# Editing a Nanobody Against a Carrier Domain-Containing Protein

The target is the carrier domain-containing protein from *Parafrankia colletiae*.

Target sequence: MPSTPDGPAAGTLTEEALIQIWARVLDRPDIRAGDDFFQVGGHSLLAIRLVREIQAQLNVKISIRTLFRAPMTADLALVIDQASAER

Starting nanobody, numbered like the target by simple position along the chain: QVQLQESGGGLVQAGGSLRLSCAASGRTFSGYIMGWYRQAPGKERELVATIDDDGYTYYADSVRGRFTIARDNAKNTVYLQMNSLNPEDTAVYYCNALSFEPVDDEAGLYWGQGTQVTVSS

Modelled complex:
């Protein structure tokens, strides 16, 4: 990878993946960057599915607590990228 | 296993207040996000408010500034203080417990049976 940008450092690639995961979990093809998971139809059961999908797709384990504290795609992408970089 | 029991619903006039309670049994709230959801007739169940075990809260935009969620871990009870109620707040309100770390295929997700809130104009 080029020194800048790194693959896991930017939120763009991770955020694009999150948008796809959210669209599938919510069954909503119109998910956009910046959408708040809970404002666009997310709830507790879907939060469980979302965290499992993130682990499956991005190989990153996050807690459901993290989702409730960072429910927008961009904010969660930053948390995920930071967790990946620390490993 | 967690069992949840809501109380405090009823009929109230617009502009009024109600306080909902949700008592949990079976285990403590540690490790759970507690919350309130509501469902009006013919509508989807929607999130109203959540509180985690550190006291972090999340509110739907429609209730922010009017509703307050609080938890009392010693009593295993979560409260929803609802102020400045309007007819659009009419719904069945459900208490919810969601584990931070669902184990295996067991859902770490529990619902109460619901309590009716009716706001008349």
């Amino acid at each position: 990878m080029p020194s800048t940008p790194d693959g896991p450092a930017a939120g763009t690639l991770t955020e694009e993946a999150l948008i796809q995961i959210w669209a599938r979990v919510l069954d909503r093809p119109d998910i956009r960057a910046g959408d708040d998971f809970f404002q666009v139809g997310g709830h507790s059961l879907l939060a469980i599915r979302l965290v499992r999908e993130i682990q499956a797709q991005l190989n990153v384990k996050i807690s459901i607590r993290t989702l409730f504290r960072a429910p927008m795609t961009a904010d969660l992408a930053l948390v995920i990228d930071q967790a990946s970089a620390e490993r | 296993q967690v069992q949840l029991q809501e109380s405090g619903g009823g009929l109230v006039q617009a502009g009024g207040s109600l306080r909902l309670s949700c008592a949990a049994s079976g285990r403590t709230f540690s490790g759970y996000i507690m919350g309130w959801y509501r469902q009006a007739p013919g509508k989807e169940r929607e999130l109203v408010a959540t509180i985690d075990d550190d006291g972090y809260t999340y509110y739907a935009d429609s209730v922010r500034g009017r509703f307050t969620i609080a938890r009392d871990n010693a009593k295993n009870t979560v409260y929803l203080q609802m102020n400045s109620l309007n007819p659009e707040d009419t719904a069945v309100y459900y208490c919810n417990a969601l584990s931070f770390e669902p184990v295996d295929d067991e859902a770490g997700l529990y619902w109460g049976q619901g309590t009716q809130v009716t706001v008349s104009s």

The structures and the effects on binding described here all come from a structure prediction model; they are reasonable guesses at best, and nothing was measured.

## p.Asp52Ser/p.Asn96Lys

Compared with the starting design, which served as the first reference, the p.Asp52Ser/p.Asn96Lys mutant ranked far lower. In the reference, the binder's Asp52, in CDR2, formed a salt bridge with the target's Arg69, while Asn96, at the start of CDR3, hydrogen-bonded to the target's Ser44. The mutant's predicted pose was too uncertain for new contacts to be read. Serine is neutral and cannot form a salt bridge, which probably accounts for part of the drop, but the two edits were not separated. The reference stayed as it was.

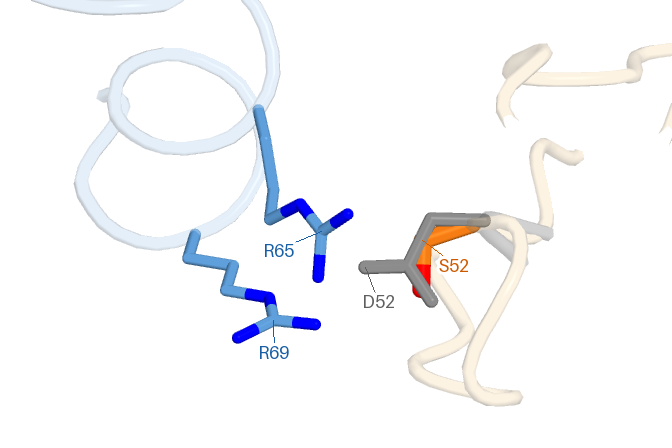
Close-up of p.Asp52Ser laid onto the earlier pose, with the old side chain in gray, the new one in orange and the target's Arg65 and Arg69 in blue. Each close-up shows one of several predicted models, with close polar atoms joined by dashes; the text goes by what most predictions agree on, which may be fewer bonds.

## p.Asp52Trp/p.Leu109Ser

With p.Asp52Trp/p.Leu109Ser, the modelled interface deteriorated badly. The first edit again removed the acid that paired with the target's Arg69, this time for a large aromatic ring. The second changed the binder's Leu109, late in CDR3, which had packed against the target's Ser44 and Leu45. No reliable placement emerged for either new side chain. Tryptophan, like serine, carries no charge to offer an arginine, a likely reason for at least some of the loss; the share due to position 109 is unknown. The starting design remained the reference.

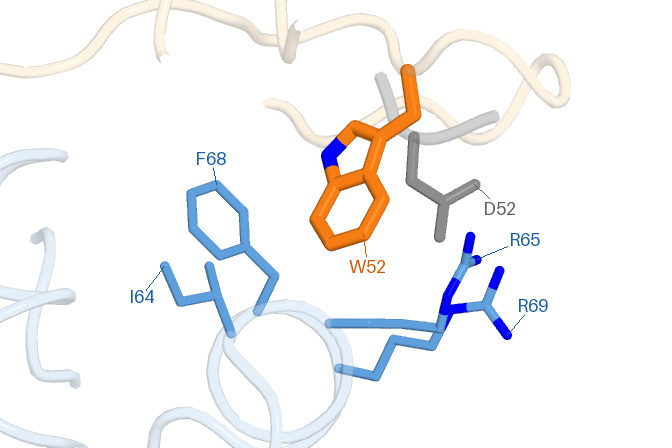
Close-up of p.Asp52Trp, with the target's Ile64, Arg65, Phe68 and Arg69.

## p.Asp52Gly/p.Tyr56Phe

Predicted affinity was lower for the p.Asp52Gly/p.Tyr56Phe mutant, a plain loss rather than a drastic one. Both residues lie in CDR2, and both had met the target's Arg69 in the reference: Asp52 through a salt bridge, Tyr56 by packing against it. The model did not settle on a dependable pose, so the new contacts are unknown. Phenylalanine keeps the aromatic ring of tyrosine, whereas glycine has no side chain to carry a charge, so the missing acid is the likelier culprit, though the pair does not prove it. The reference was kept.

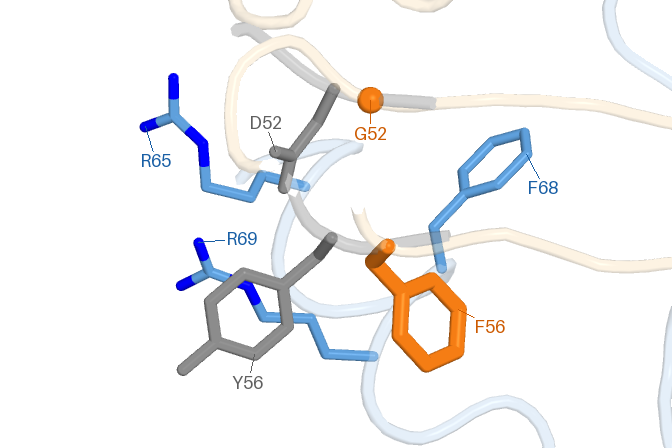
Close-up of p.Asp52Gly/p.Tyr56Phe, with the target's Arg65, Phe68 and Arg69.

## p.Ile33Thr/p.Asn96Arg

The p.Ile33Thr/p.Asn96Arg mutant ranked far below the reference. Ile33, in the binder's CDR1, had rested against the target's Ile64 and Phe68, two nonpolar neighbors, and Asn96 had hydrogen-bonded to the target's Ser44. What replaced these contacts cannot be said, because the mutant's pose was poorly determined. Threonine is more polar than isoleucine and probably suits that greasy surface less well. Arginine at position 96 may also have contributed, and this mutant cannot divide the blame. The starting design still stood as the reference.

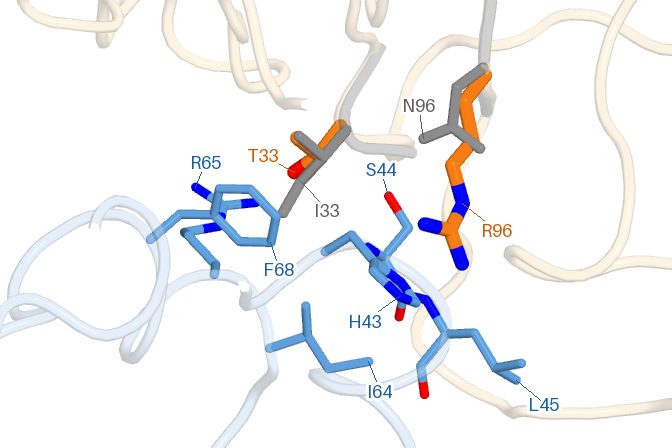
Close-up of p.Ile33Thr/p.Asn96Arg laid onto the earlier pose, with the target's His43, Ser44, Leu45, Ile64, Arg65 and Phe68.

## p.Tyr56Arg/p.Gly108Asp

For p.Tyr56Arg/p.Gly108Asp, the modelled interaction got weaker. The binder's Tyr56 had packed on the target's Arg69, while Gly108, in CDR3, had made no lasting contact with the target. The prediction was not firm enough to show where the new side chains went. Arginine at position 56 would place a positive charge near the already positive Arg69, a plausible source of repulsion. The effect of aspartate at position 108 cannot be judged from the contacts. The reference did not change.

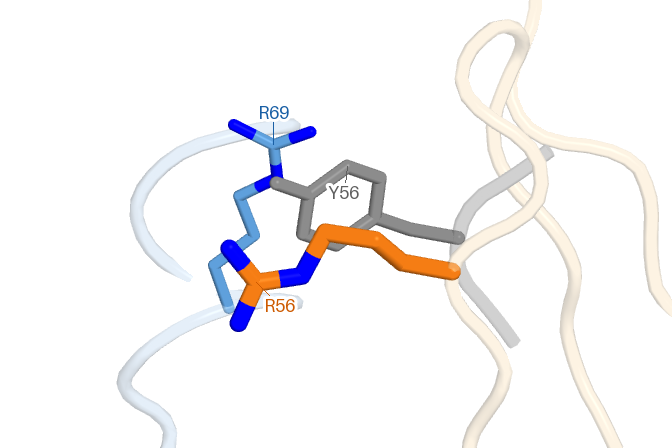
Close-up of p.Tyr56Arg, with the target's Arg69.

## p.Tyr56Arg/p.Phe100Tyr

The p.Tyr56Arg/p.Phe100Tyr mutant also ranked lower than the reference. It paired the same CDR2 edit with one in CDR3, where the binder's Phe100 had packed against the target's Arg65. Once more the pose was too doubtful to reveal replacement contacts. The like charges of Arg56 and the target's Arg69 again offer a reasonable explanation. Tyrosine differs from phenylalanine only by an added hydroxyl, and whether that helped or hurt here is hidden by the other edit. The starting design remained the reference.

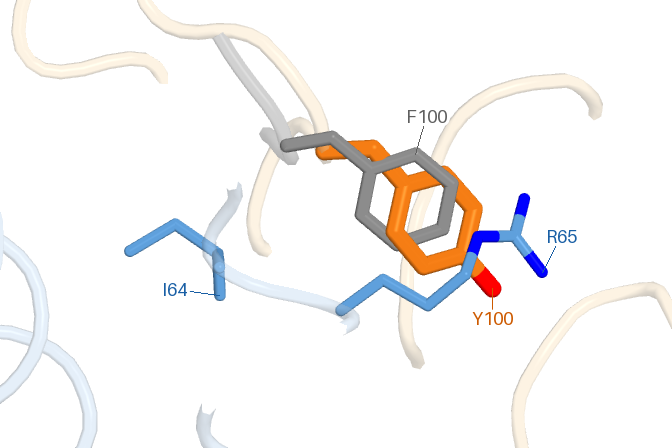
Close-up of p.Phe100Tyr, with the target's Ile64 and Arg65.

## p.Tyr56Trp/p.Tyr58Arg

Together, p.Tyr56Trp/p.Tyr58Arg made the modelled interface deteriorate. Tyr58, in the binder's CDR2, had been a busy residue: it hydrogen-bonded to the target's Asp36 and Gln39 and packed on Asp36, Phe38 and Pro71. Its neighbor Tyr56 had packed on the target's Arg69. The mutant yielded no trustworthy contacts. Arginine could in principle attract the target's Asp36, but it lacks an aromatic ring to lay against Phe38 and Pro71, which may be why the exchange was unfavorable. Tryptophan at position 56 keeps a ring, but its own effect was not isolated. The reference stood.

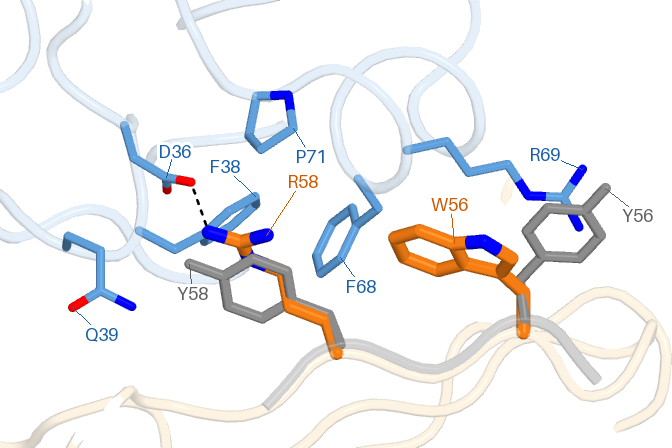
Close-up of p.Tyr56Trp/p.Tyr58Arg, with the target's Asp36, Phe38, Gln39, Phe68, Arg69 and Pro71.

## p.Tyr58Lys/p.Gly108Met

Predicted affinity was far lower for the p.Tyr58Lys/p.Gly108Met mutant. The first edit replaced the same broad set of contacts around the target's Asp36, Phe38, Gln39 and Pro71; the second put a large side chain where the binder's glycine had touched nothing steadily. The model gave no clear view of the result. Lysine, like arginine, has a positive charge but no ring, so lost aromatic packing is again a fair inference. The contacts do not show what methionine did. The starting design was retained as the reference.

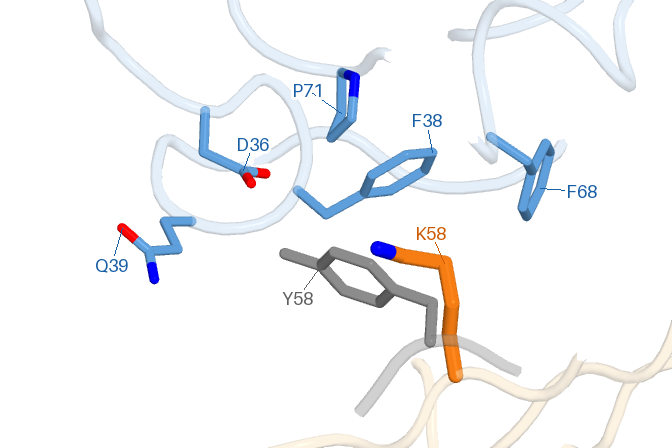
Close-up of p.Tyr58Lys, with the target's Asp36, Phe38, Gln39, Phe68 and Pro71.

## p.Ile33Leu/p.Tyr56Thr

The p.Ile33Leu/p.Tyr56Thr mutant came out lower than the reference. Ile33 had packed on the target's Ile64 and Phe68, and Tyr56 on its Arg69. Neither new contact could be read with confidence. Leucine is about as nonpolar as isoleucine, but threonine is small and has no ring to cover the target's Arg69, so the edit at position 56 looks the more costly. That remains an inference, since the edits were made together. The reference was unchanged.

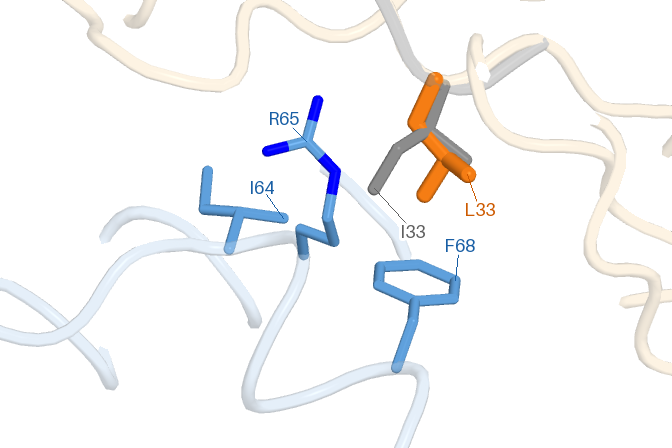
Close-up of p.Ile33Leu, with the target's Ile64, Arg65 and Phe68.

## p.Ile33Leu/p.Tyr58Asn

With p.Ile33Leu/p.Tyr58Asn, the modelled interaction weakened. The same CDR1 edit now accompanied the loss of the binder's Tyr58, with its hydrogen bonds to the target's Asp36 and Gln39 and its packing on Asp36, Phe38 and Pro71. Again, the predicted pose was not secure enough to list new contacts. Asparagine can still hydrogen-bond, but it is smaller and not aromatic, and so was probably a poor substitute beside Phe38. The part played by leucine stayed unresolved. The starting design remained the reference.

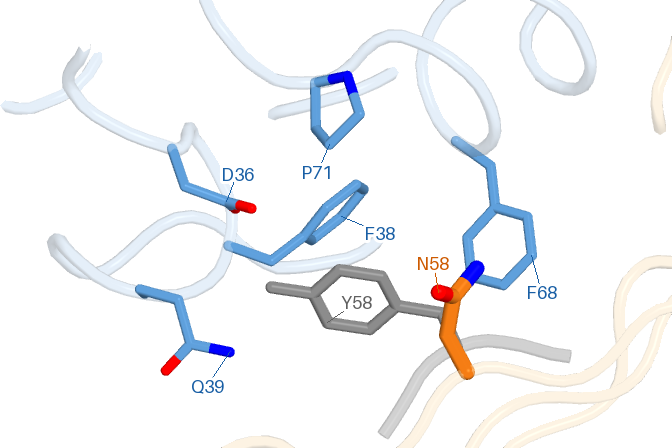
Close-up of p.Tyr58Asn, with the target's Asp36, Phe38, Gln39, Phe68 and Pro71.

## p.Tyr56Trp/p.Tyr58Trp

The p.Tyr56Trp/p.Tyr58Trp mutant ranked higher than the reference. Trp56 still packed on the target's Arg69. Trp58 kept the hydrogen bond to the target's Asp36 and the packing on Phe38; it exchanged the hydrogen bond to Gln39 for packing on it, and gave up packing on Asp36 and Pro71. Nearby, the binder's Asp61 gained a hydrogen bond to Gln39, while Leu109 lost its contact with Ser44. The larger aromatic surface of tryptophan probably suited this area, though the two edits share the credit. This mutant became the new reference.

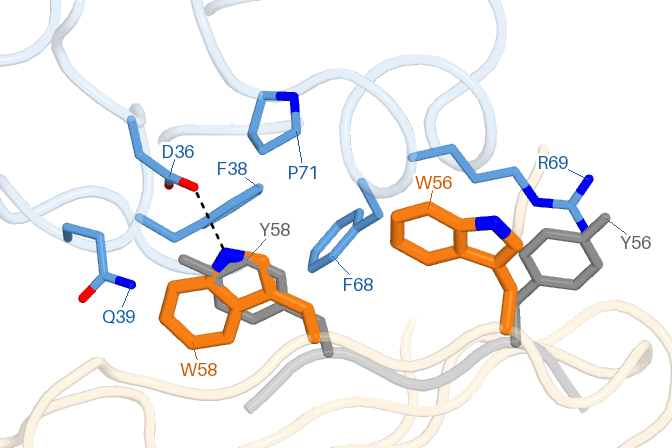
Close-up of p.Tyr56Trp/p.Tyr58Trp, with the target's Asp36, Phe38, Gln39, Phe68, Arg69 and Pro71.

## p.Leu98Tyr/p.Ser99Asp

Against the new reference, p.Leu98Tyr/p.Ser99Asp made the modelled interface much worse. Leu98, in the binder's CDR3, had packed on the target's Ser44, Ile48, Ile64 and Phe68. Tyr98 kept only Ser44 and Ile64, adding a hydrogen bond to the backbone of Ser44. Ser99 had made slight contact with Ile64, and Asp99 made none that lasted. The binder also lost a backbone-to-backbone hydrogen bond between Phe100 and the target's Ile64, and the packing of Pro102 on Ile48. One new polar contact probably could not repay so much lost nonpolar packing. The double tryptophan mutant remained the reference.

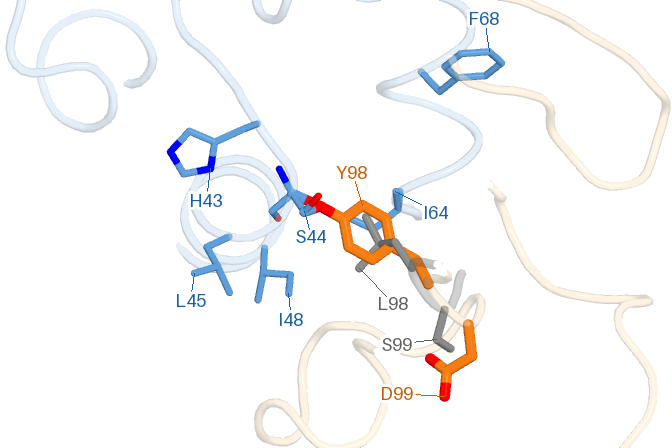
Close-up of p.Leu98Tyr/p.Ser99Asp, with the target's His43, Ser44, Leu45, Ile48, Ile64 and Phe68.

## p.Asp52Asn/p.Phe100Tyr

The p.Asp52Asn/p.Phe100Tyr mutant ranked far below the reference. There, the binder's Asp52 still formed its salt bridge with the target's Arg69, and Phe100 packed on Arg65 while its backbone hydrogen-bonded to the backbone of Ile64. The mutant's contacts were too uncertain to describe. Asparagine is nearly the same size as aspartate but neutral, which suggests that charge, more than shape, matters at position 52. Tyrosine at position 100 may have added to the loss. The reference was not replaced.

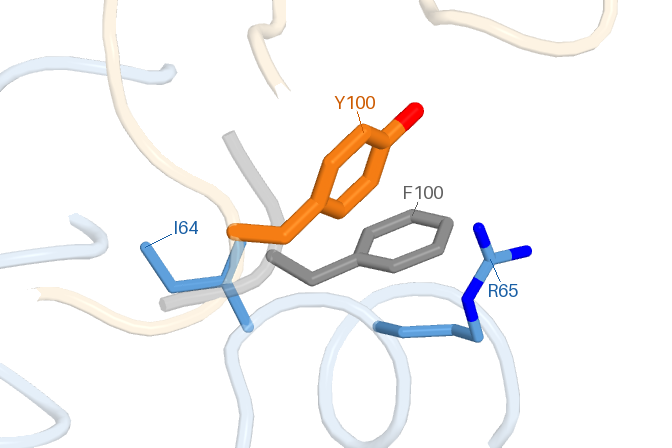
Close-up of p.Phe100Tyr, with the target's Ile64 and Arg65.

## p.Asp104Asn/p.Asp105Arg

For p.Asp104Asn/p.Asp105Arg, predicted affinity was lower. Both residues belong to the binder's CDR3. Position 104 had no steady contact with the target before or after the edit. Asp105 had packed on the target's Leu45, whereas Arg105 only grazed Arg52, and Pro102 lost its packing on Ile64. Bringing one arginine near another was probably unhelpful, since their charges repel. The double tryptophan mutant stayed on as the reference.

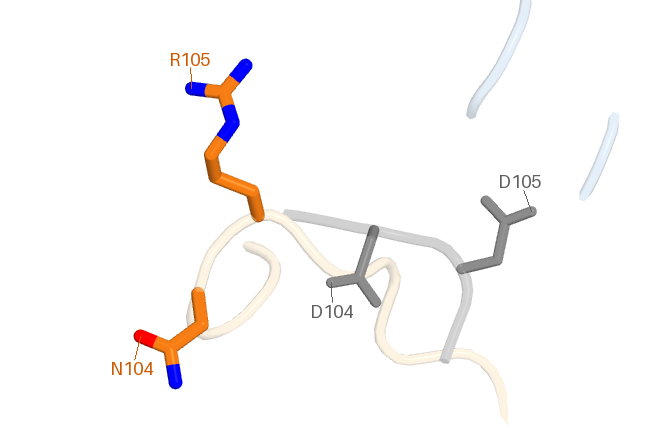
Close-up of p.Asp104Asn/p.Asp105Arg with the old binder laid onto the new pose; no target residue lies close enough to be drawn.

## p.Pro102Ala/p.Leu109Asn

The p.Pro102Ala/p.Leu109Asn mutant improved the modelled interface. Ala102 kept the packing on the target's Ile48 but lost that on Ile64. Asn109 gave up packing on Leu45 and gained a hydrogen bond to Ser44. Elsewhere, the side chains of the binder's Tyr37 and Asn96 each lost a hydrogen bond to Ser44. Asparagine's polar side chain is a sensible partner for a serine, but the tally shows more contacts lost than gained, so it does not fully explain the better rank. Neither edit can be credited alone. This mutant became the reference.

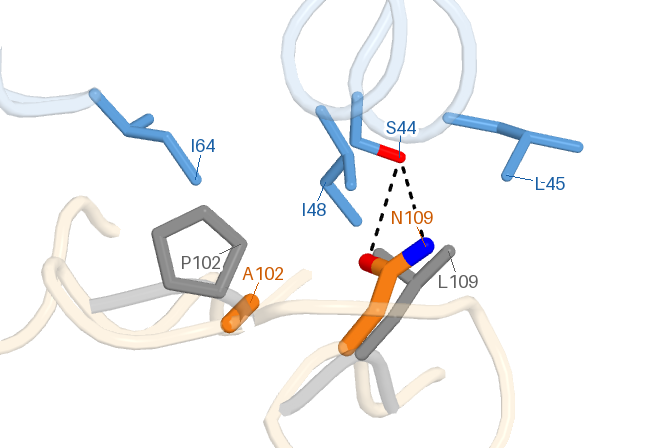
Close-up of p.Pro102Ala/p.Leu109Asn, with the target's Ser44, Leu45, Ile48 and Ile64.

## p.Ile33Val/p.Tyr59Val

The p.Ile33Val/p.Tyr59Val mutant ranked about level with the reference. Val33 kept its packing on the target's Phe68 but lost that on Ile64. At position 59, in CDR2, the hydrogen bond to the target's Gln39 persisted; it comes from the binder's backbone, so it did not depend on the tyrosine side chain. Valine is slightly smaller than isoleucine but equally nonpolar, which may explain why so little changed. With no gain, the reference was kept.

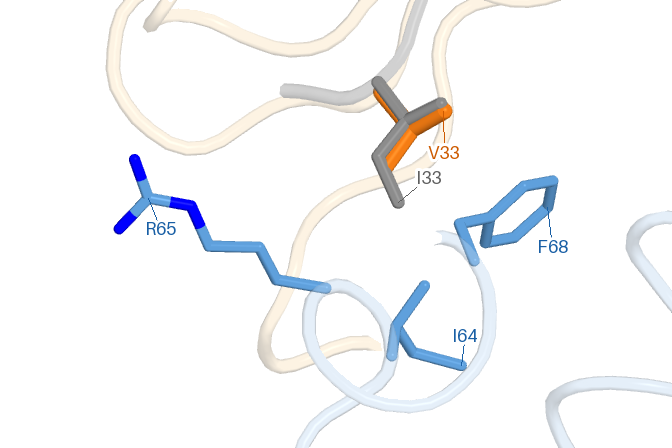
Close-up of p.Ile33Val, with the target's Ile64, Arg65 and Phe68.

## The Best Design

The highest-ranked design carried p.Tyr56Trp/p.Tyr58Trp/p.Pro102Ala/p.Leu109Asn. It ranked far above the starting nanobody, although its predicted interface is only moderately confident.

Final nanobody sequence: QVQLQESGGGLVQAGGSLRLSCAASGRTFSGYIMGWYRQAPGKERELVATIDDDGWTWYADSVRGRFTIARDNAKNTVYLQMNSLNPEDTAVYYCNALSFEAVDDEAGNYWGQGTQVTVSS

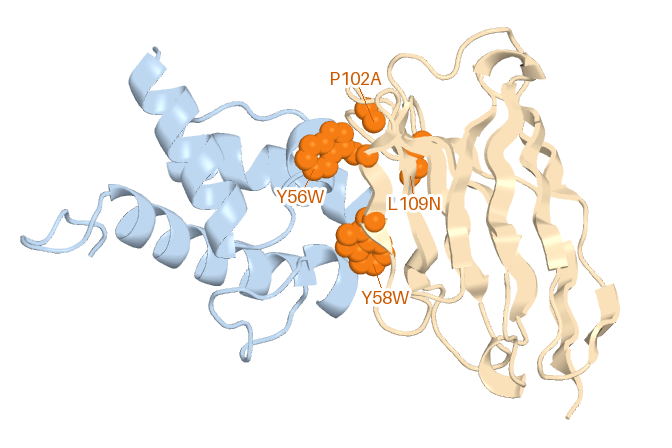
The whole final complex, with the target in pale blue, the binder in pale orange and the side chains that differ from the start as orange spheres.

## What This Target Wants from a Binder

The predictions favor an acidic patch in CDR2 facing the target's Arg65 and Arg69. In the final model, the binder's Asp52, Asp53 and Asp54 all pair with Arg65. Every neutral replacement tried at position 52 (serine, tryptophan, glycine and asparagine) accompanied a loss, though always beside a second edit. Positions 53 and 54 were never tested.

Positions 56 and 58 favor large aromatic side chains, with tryptophan at both giving a better rank. Trp56 covers the target's Arg69, and Trp58 reaches Asp36, Phe38 and Gln39. Arginine at 56, and arginine, lysine or asparagine at 58, are best avoided.

Nonpolar side chains suit positions 33 and 98, which face the target's Ile64 and Phe68. Valine served about as well as isoleucine at 33; leucine there was never judged apart from a riskier edit. Leucine is the safer choice at 98, where tyrosine came with a large loss.

In the rest of CDR3, alanine at 102 with asparagine at 109 is favored as a pair. Phenylalanine at 100 is worth keeping, though tyrosine was never tested alone. Lysine or arginine at 96 and arginine at 105 look unwise, with the same caveat about paired edits.